The site on this DUF695 domain-containing protein from Cytophagales poses a mixed chemical problem. Hydrophobic side chains lie among acidic and basic ones, across strands and loops, so a binder has to cover nonpolar surface while accommodating charges of both signs.

Target sequence: MWIASKNGFISIVQHRDMPDQVLLRARVKKDLESLFPSEEIIATPEADYGFRVFVSKEKAVEIISKQVMDIDYPNFKNAIAKIPNQRDKLDAYHDIWGVMWNYAKNQ

Starting minibinder, 87 residues: GKSSGSSKLLKNVSAESAEVDPDGKYADVVFRYEEDGETKRIEAKVPAKDAKKLLVDDAKAVSSDPNSLLYQYLYAYIDAGAYKRLN

The two are predicted to dock like this:
Amino acid sequence: MWIASKNGFISIVQHRDMPDQVLLRARVKKDLESLFPSEEIIATPEADYGFRVFVSKEKAVEIISKQVMDIDYPNFKNAIAKIPNQRDKLDAYHDIWGVMWNYAKNQ
Amino acid sequence: GKSSGSSKLLKNVSAESAEVDPDGKYADVVFRYEEDGETKRIEAKVPAKDAKKLLVDDAKAVSSDPNSLLYQYLYAYIDAGAYKRLN
């Protein structure tokens, strides 16, 4: 699962060996630091996702639920534009929007 | 005896050595572990401060606990494909 939020862009995948755990993966450390201020953020500097946190599915549900409850904007990109340490993602978010628009237009 | 269904878990994980780069930012860490009854080693580029946390004063530190720091670091580098296999 991919999540784009005011806190950043996160990839979530199943832990291969621990069925009750997921890995939350980010390209930049700041996207995990706001969600995990005291957890170990593991740096993998040569990978496409440079940062990882191990978290239980139960905890991940709590975090995601809070992110939903914290939505206070009618337009996501306008909200991102107002967050200095996140606005560098605006072009990337617009490209995602455009790819999905083209996919839907060609149905 | 034979273990049923859990042979995929990493066992006896240790950080054998760390070689810090000349600028002090990263270290080449050698992890030793067991998988499917075989001893394996990988080398991964780890931030130097993180490498220090993985190396304990007694060189006998070994973990098979998937929630341990050693296991999580090894898993993260394997998952990322960010390593060299040594044997």

All structures here are computed, and every effect comes from comparing predicted interfaces rather than from measurement.

The binder initially lays its second helix across the target's Ile42, Phe54 and Leu23, with its strands and loops touching the edges of the site. Each candidate is made from, and compared with, the best so far, which I call the working design.

## Candidate 1: A15V

Under A15V, interaction with the target is predicted to be favoured. Neither alanine nor valine holds a steady target contact from this position in the binder's first strand, and binder Lys45 stops packing against target Glu46. Valine generally suits strands, but the contacts don't explain the gain. A15V enters the working design.

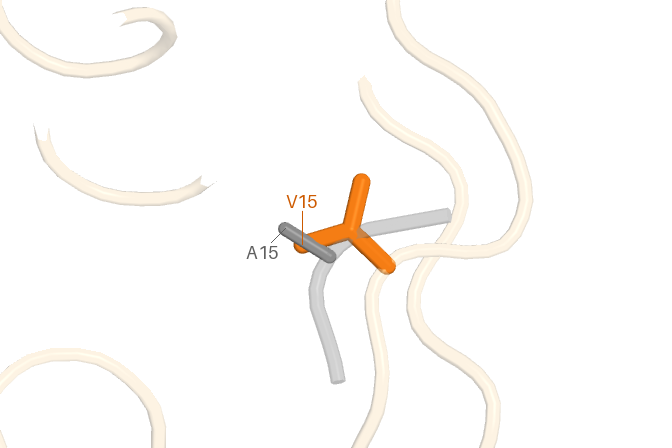
A15V, with no target residue near enough to draw; close-ups show old side chains in gray, new ones in orange and target residues in blue. Each close-up shows one of several predicted models, with close polar atoms joined by dashes; the text goes by what most predictions agree on, which may be fewer bonds.

## Candidate 2: K8S and L55V

For this pair, the prediction is essentially no change in affinity. Binder loop position 8 only grazes target Asp17 as either lysine or serine, and position 55, in the first helix, has no steady contact before or after. Neither mutation is kept.

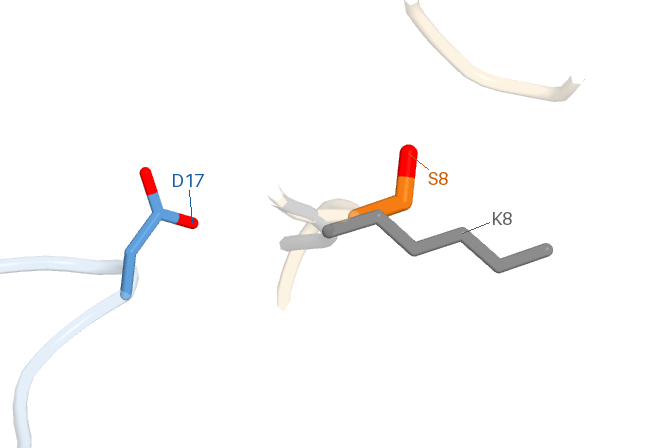
K8S beside target Asp17.

## Candidate 3: Y73W

Introduced into this binder, Y73W is predicted to impair binding severely. Tyr73, in the second helix, hydrogen-bonds to target Glu40 and packs against Glu40 and Ile42. Tryptophan keeps Ile42 and reaches Ala43 but loses Glu40 altogether. New packing elsewhere doesn't compensate, suggesting that the phenol's shape and hydroxyl both suit this spot. Tyrosine stays.

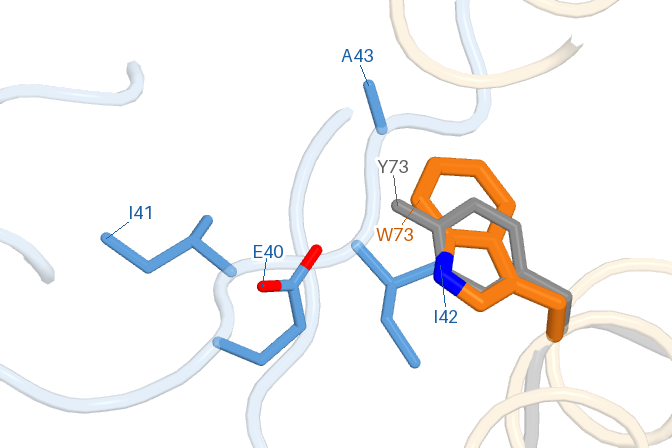
Y73W with target Glu40, Ile41, Ile42 and Ala43.

## Candidate 4: L9Y

Put simply, L9Y should leave the binder sticking much as before. Both side chains pack against target Asp17 from the binder's N-terminal loop, so the ring apparently adds little. Leucine is retained.

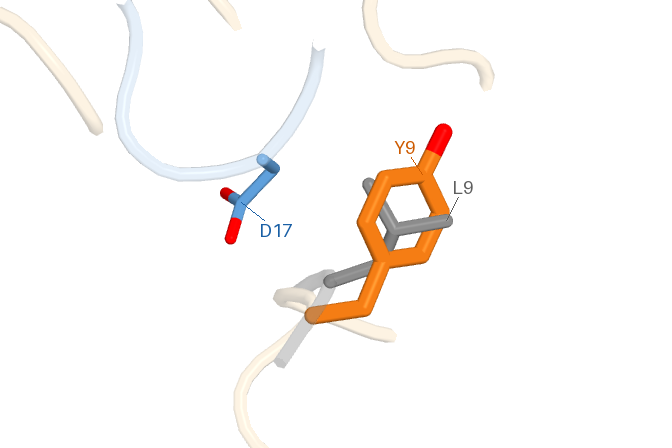
L9Y beside target Asp17.

## Candidate 5: K2E and L69N

This mutant is expected to bind about as avidly as the working design. Binder loop residue 2 loses a glancing contact with target Arg16, while asparagine at 69, in the second helix, only brushes the target Glu40 that leucine packed against. Those contacts seem dispensable here, and neither mutation is adopted.

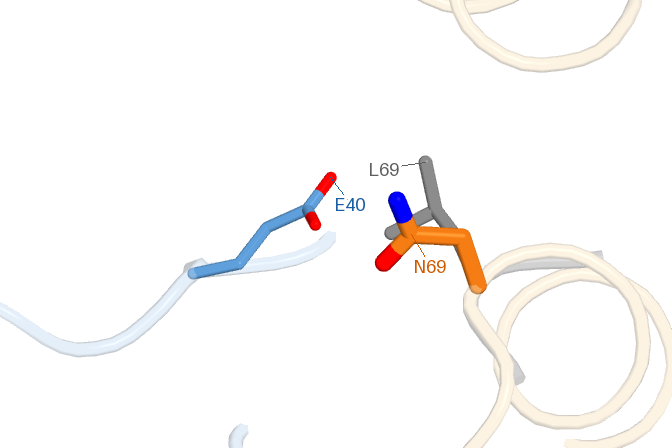
L69N beside target Glu40.

## Candidate 6: S3Y and A76D

As a result of S3Y and A76D, predicted affinity falls sharply, and the binder cannot be placed with confidence. Its loop residue Ser3 had barely reached target Arg16, whereas Ala76, in the second helix, packed on target Ile42. I suspect the carboxylate is unwelcome against that hydrophobic side chain, though the two mutations aren't separated. Both are dropped.

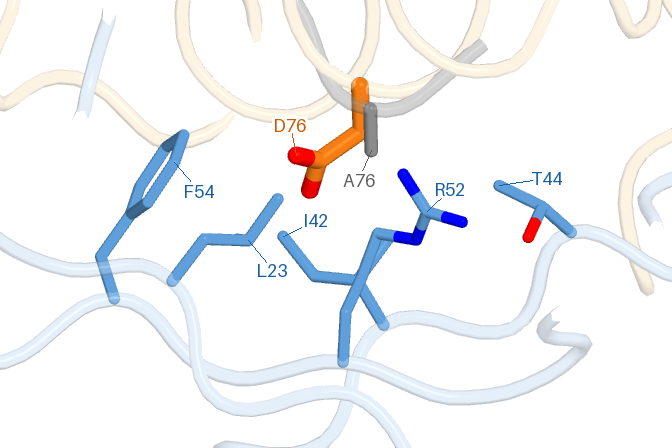
A76D among target Leu23, Ile42, Thr44, Arg52 and Phe54.

## Candidate 7: S3Q

Under S3Q, the modelled interaction is essentially unaffected. Glutamine gives up serine's faint contact with target Arg16, which suggests this loop position contributes little. Serine stays.

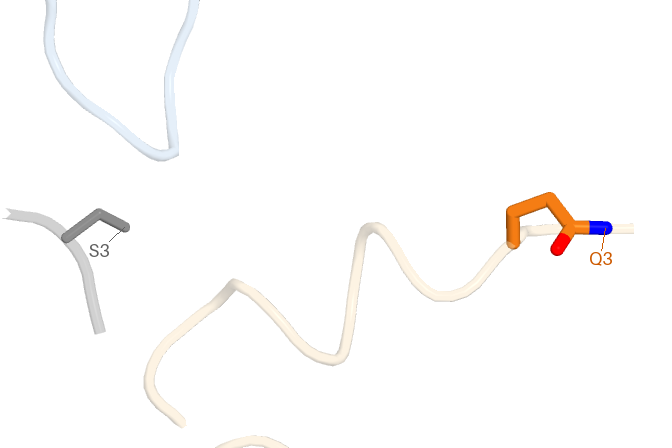
S3Q, with the old binder superimposed on the new pose and no target residue near enough to draw.

## Candidate 8: Y77H and D79L

These two mutations in the second helix bring a predicted loss in affinity. Histidine keeps Tyr77's packing on target Thr44 but loses its hydrogen bond to the Ala43 backbone. Leucine keeps Asp79's packing on target Leu23, and trades salt bridges with Arg25 and Arg52 for packing on His15 and Arg16. Binder Lys53 also loses its salt bridge to target Glu40. Either mutation could be responsible, and neither is kept.

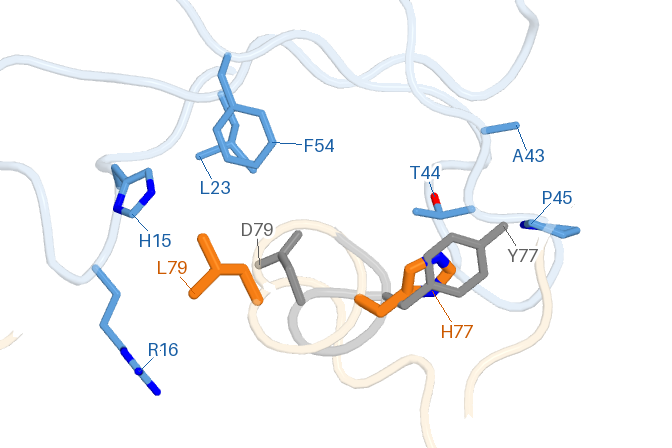
Y77H and D79L with target His15, Arg16, Leu23, Ala43 and Thr44.

## Candidate 9: L10N

In this binder, L10N has no appreciable effect on computed binding. The loop position just skims target Asp17 either way, and neighbouring binder Leu9 picks up packing on target Arg16 to no evident benefit. Leu10 remains.

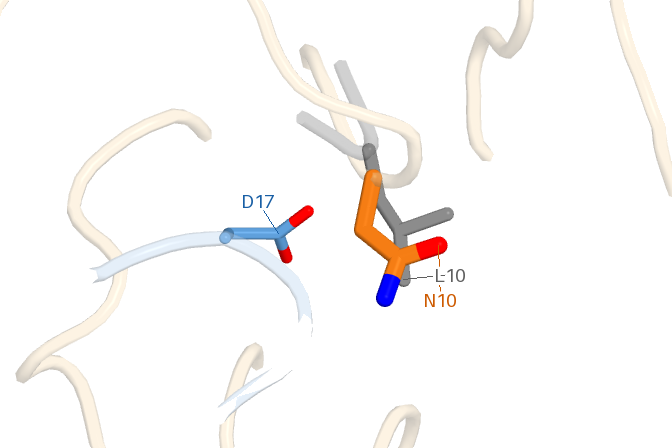
L10N beside target Asp17.

## Candidate 10: D79A

D79A is predicted to make the binder stick far less tightly. Alanine loses the packing on target Leu23 and the salt bridges to Arg25 and Arg52. Binder Asn67 and Tyr71 also lose hydrogen bonds to target Gln21 and Asp17, and binder Ala80 comes off target Thr44. The cost may reflect this wider rearrangement as well as the missing charge. The mutation is dropped.

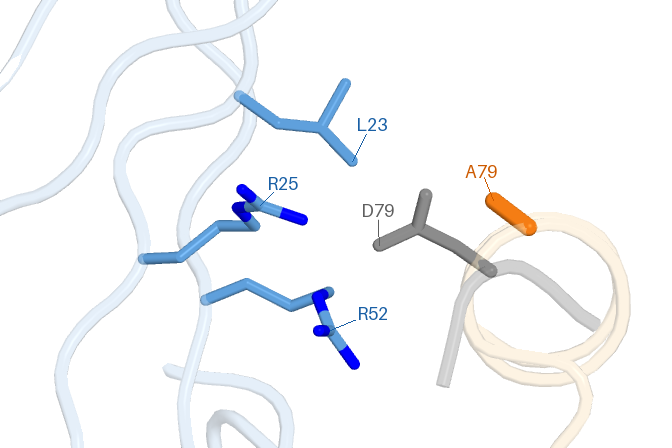
D79A with target Leu23, Arg25 and Arg52.

## Candidate 11: A76E and Y77F

This mutant should bind far less avidly than the working design, and it yields no reliable pose. Glutamate brings bulk and charge to where binder Ala76 met target Ile42, and phenylalanine lacks the hydroxyl that presumably lets Tyr77 bond to the target's Ala43 backbone. Either could be costly, and both are discarded.

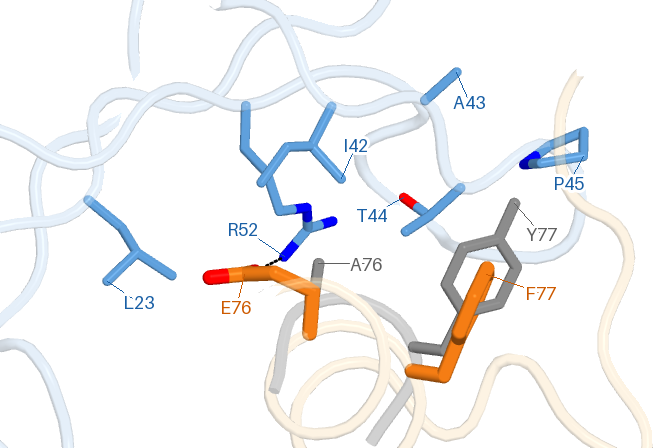
A76E and Y77F with target Ile42, Ala43, Thr44 and Arg52.

## Candidate 12: Y75R

With Y75R, predicted affinity holds. Tyr75, in the second helix, packs on target His15, Arg16, Leu23 and Phe54 and hydrogen-bonds to the Arg16 backbone. Arginine still packs on Arg16 and Phe54 and forms a salt bridge with Asp17, though it sits close to Arg16's like charge. Binder Asp79 meanwhile swaps target Arg25 and Arg52 for Arg16. The exchanges apparently balance, and tyrosine stays.

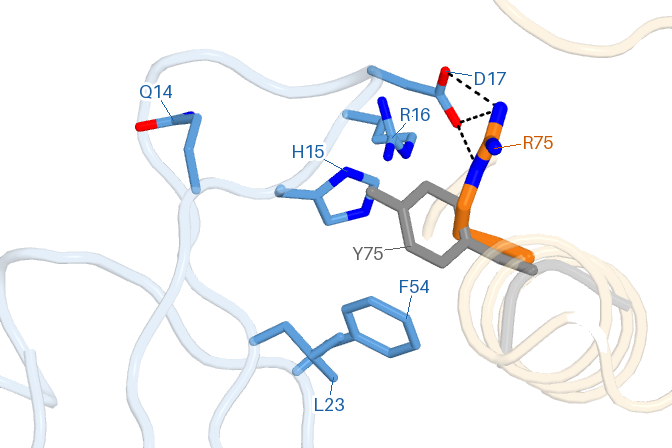
Y75R with target His15, Arg16, Asp17, Leu23 and Phe54.

## Candidate 13: S3K

Under S3K, the interaction is predicted to be much the same. Like glutamine, lysine finds no steady partner from this loop and loses serine's marginal contact with target Arg16. It is not carried forward.

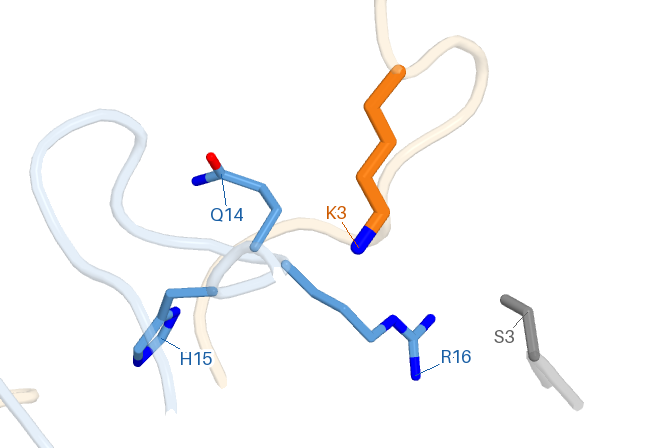
S3K near target Gln14, His15 and Arg16, with the old binder superimposed on the new pose.

## Candidate 14: L69I and D79G

For this pair in the second helix, the prediction is a gain in affinity. Isoleucine packs on target Glu40 as leucine did, while glycine surrenders Asp79's contacts with target Leu23, Arg25 and Arg52. Binder Tyr75 shifts its hydrogen bond from the target's Arg16 backbone to Asp17, and binder Leu9 gains packing on target Met18, although Asn67 and Tyr71 of the binder lose their hydrogen bonds.

Alanine at 79 lost the same salt bridges and fared far worse, so their loss alone can't decide the outcome. Glycine may let the helix settle differently, but its effect isn't separated from isoleucine's. Both join the working design.

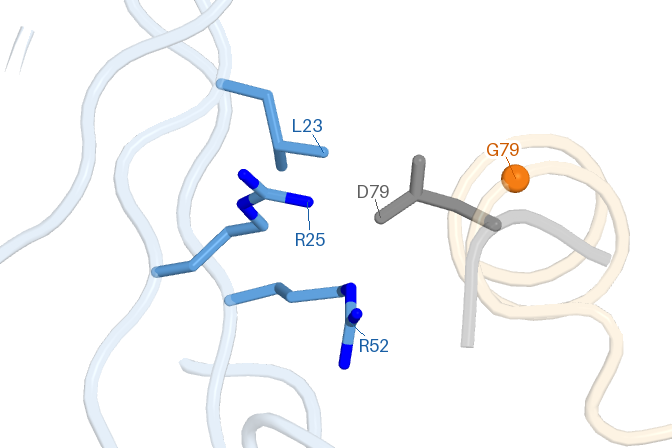
D79G with target Leu23, Arg25 and Arg52.

## Candidate 15: Y73R and A80S

Together, Y73R and A80S are predicted to impair binding badly, leaving no trustworthy pose. In the second helix, Ala80 only grazed target Ala47 and Arg52, while Tyr73 engaged Glu40 and Ile42. Arginine could in principle pair with Glu40, but the tryptophan result makes losing tyrosine the likelier culprit. Neither is kept.

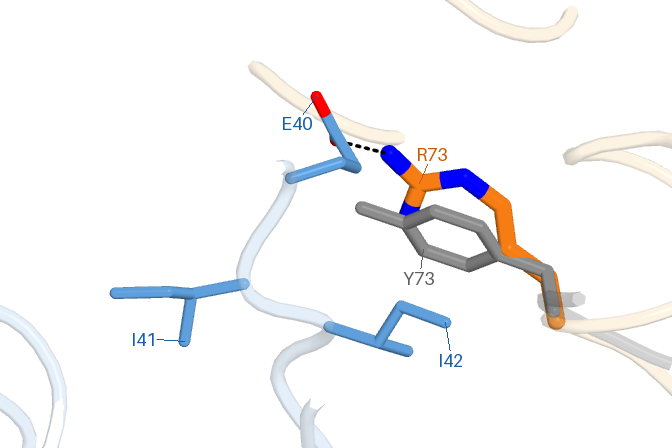
Y73R with target Glu40, Ile41 and Ile42.

## Candidate 16: L10M

Put simply, L10M should make the binder stick much less tightly. Leucine brushes target Arg16 and Asp17, and methionine only Arg16, which hardly explains so large an effect. However, binder Leu9 leaves target Met18 for Asp17, and binder Tyr75 returns from target Asp17 to the Arg16 backbone. The mutation may therefore undo the arrangement reached in candidate 14. Leucine stays.

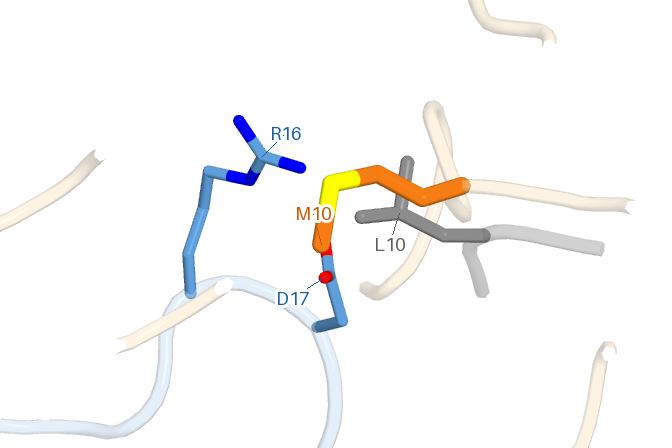
L10M beside target Arg16 and Asp17.

## Candidate 17: D50F and K53R

This mutant is expected to bind far less avidly than the working design. In the first helix, phenylalanine removes Asp50's like-charge approach to target Glu40 but scarcely reaches Ile41. Arginine keeps Lys53's charge yet fails to reproduce its salt bridge with Glu40. That lost pairing may contribute, though neither mutation is isolated. Both are dropped.

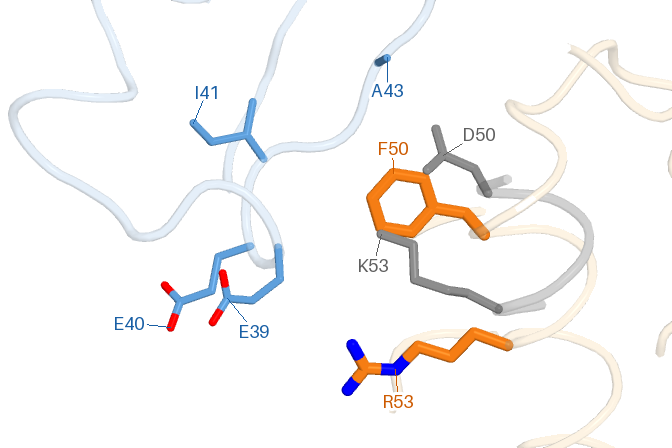
D50F and K53R with target Glu39, Glu40, Ile41 and Ala43.

## Candidate 18: P66V and A76I

As a result of these mutations, computed affinity drops steeply and no dependable pose emerges. Binder Pro66 had packed on target Met18 from a loop, and Ala76 on target Ile42 and Phe54. Isoleucine is uncharged, so if position 76 is responsible, crowding would best explain all three replacements tried there. Neither mutation is adopted.

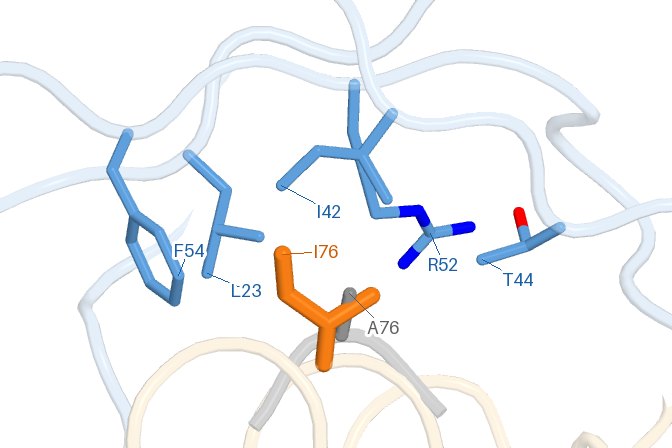
A76I among target Leu23, Ile42, Thr44, Arg52 and Phe54.

## Candidate 19: S6A and P66V

Under S6A and P66V, the interaction is predicted to be disfavoured. Binder loop position 6 loses a faint contact with target Asp17, and valine still packs on target Met18. The contacts explain little, though proline's rigidity may help its loop. Because P66V permits a pose here, A76I probably drove the larger loss in candidate 18. Both mutations are dropped.

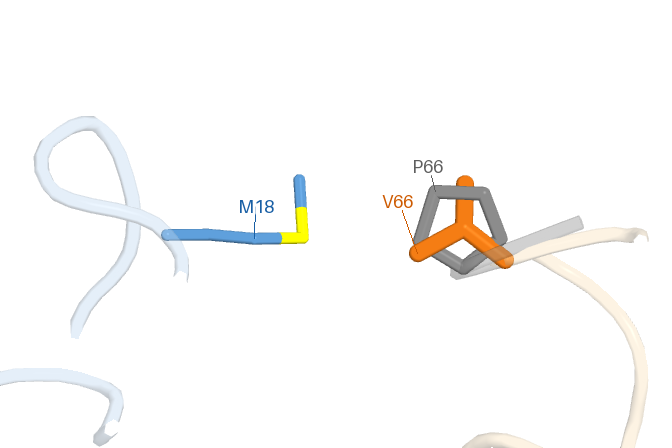
P66V beside target Met18.

## What this target wants

The best design overall is candidate 14, which carries A15V, L69I and D79G. Its modelled interface is confident, and it is predicted to bind far better than the starting design.

Final sequence: GKSSGSSKLLKNVSVESAEVDPDGKYADVVFRYEEDGETKRIEAKVPAKDAKKLLVDDAKAVSSDPNSILYQYLYAYIGAGAYKRLN

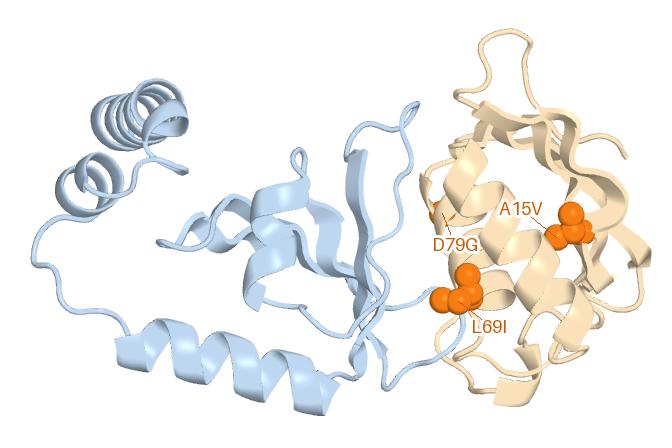
The final complex, with the target in pale blue, the binder in pale orange and side chains that differ from the start as orange spheres.

The predictions favor an interface carried by the binder's second helix. They favor tyrosine at 73, bonding to target Glu40 while covering Ile42, and small alanine at 76 against Ile42 and Phe54. Tyrosine at 77 also looks worth keeping for its bond to the target's Ala43 backbone, although it was only changed in pairs. Position 75 accepts tyrosine or arginine, both able to pack on target Phe54 and reach Asp17.

Around that core, the predictions favor keeping binder Lys53 opposite target Glu40, Pro66 on target Met18, and leucine at 10. They also favor valine at 15, for reasons the contacts don't reveal, and glycine at 79 together with isoleucine at 69. The substitutions to avoid are bulk or charge at 76, tryptophan and probably arginine at 73, alanine at 79 and methionine at 10.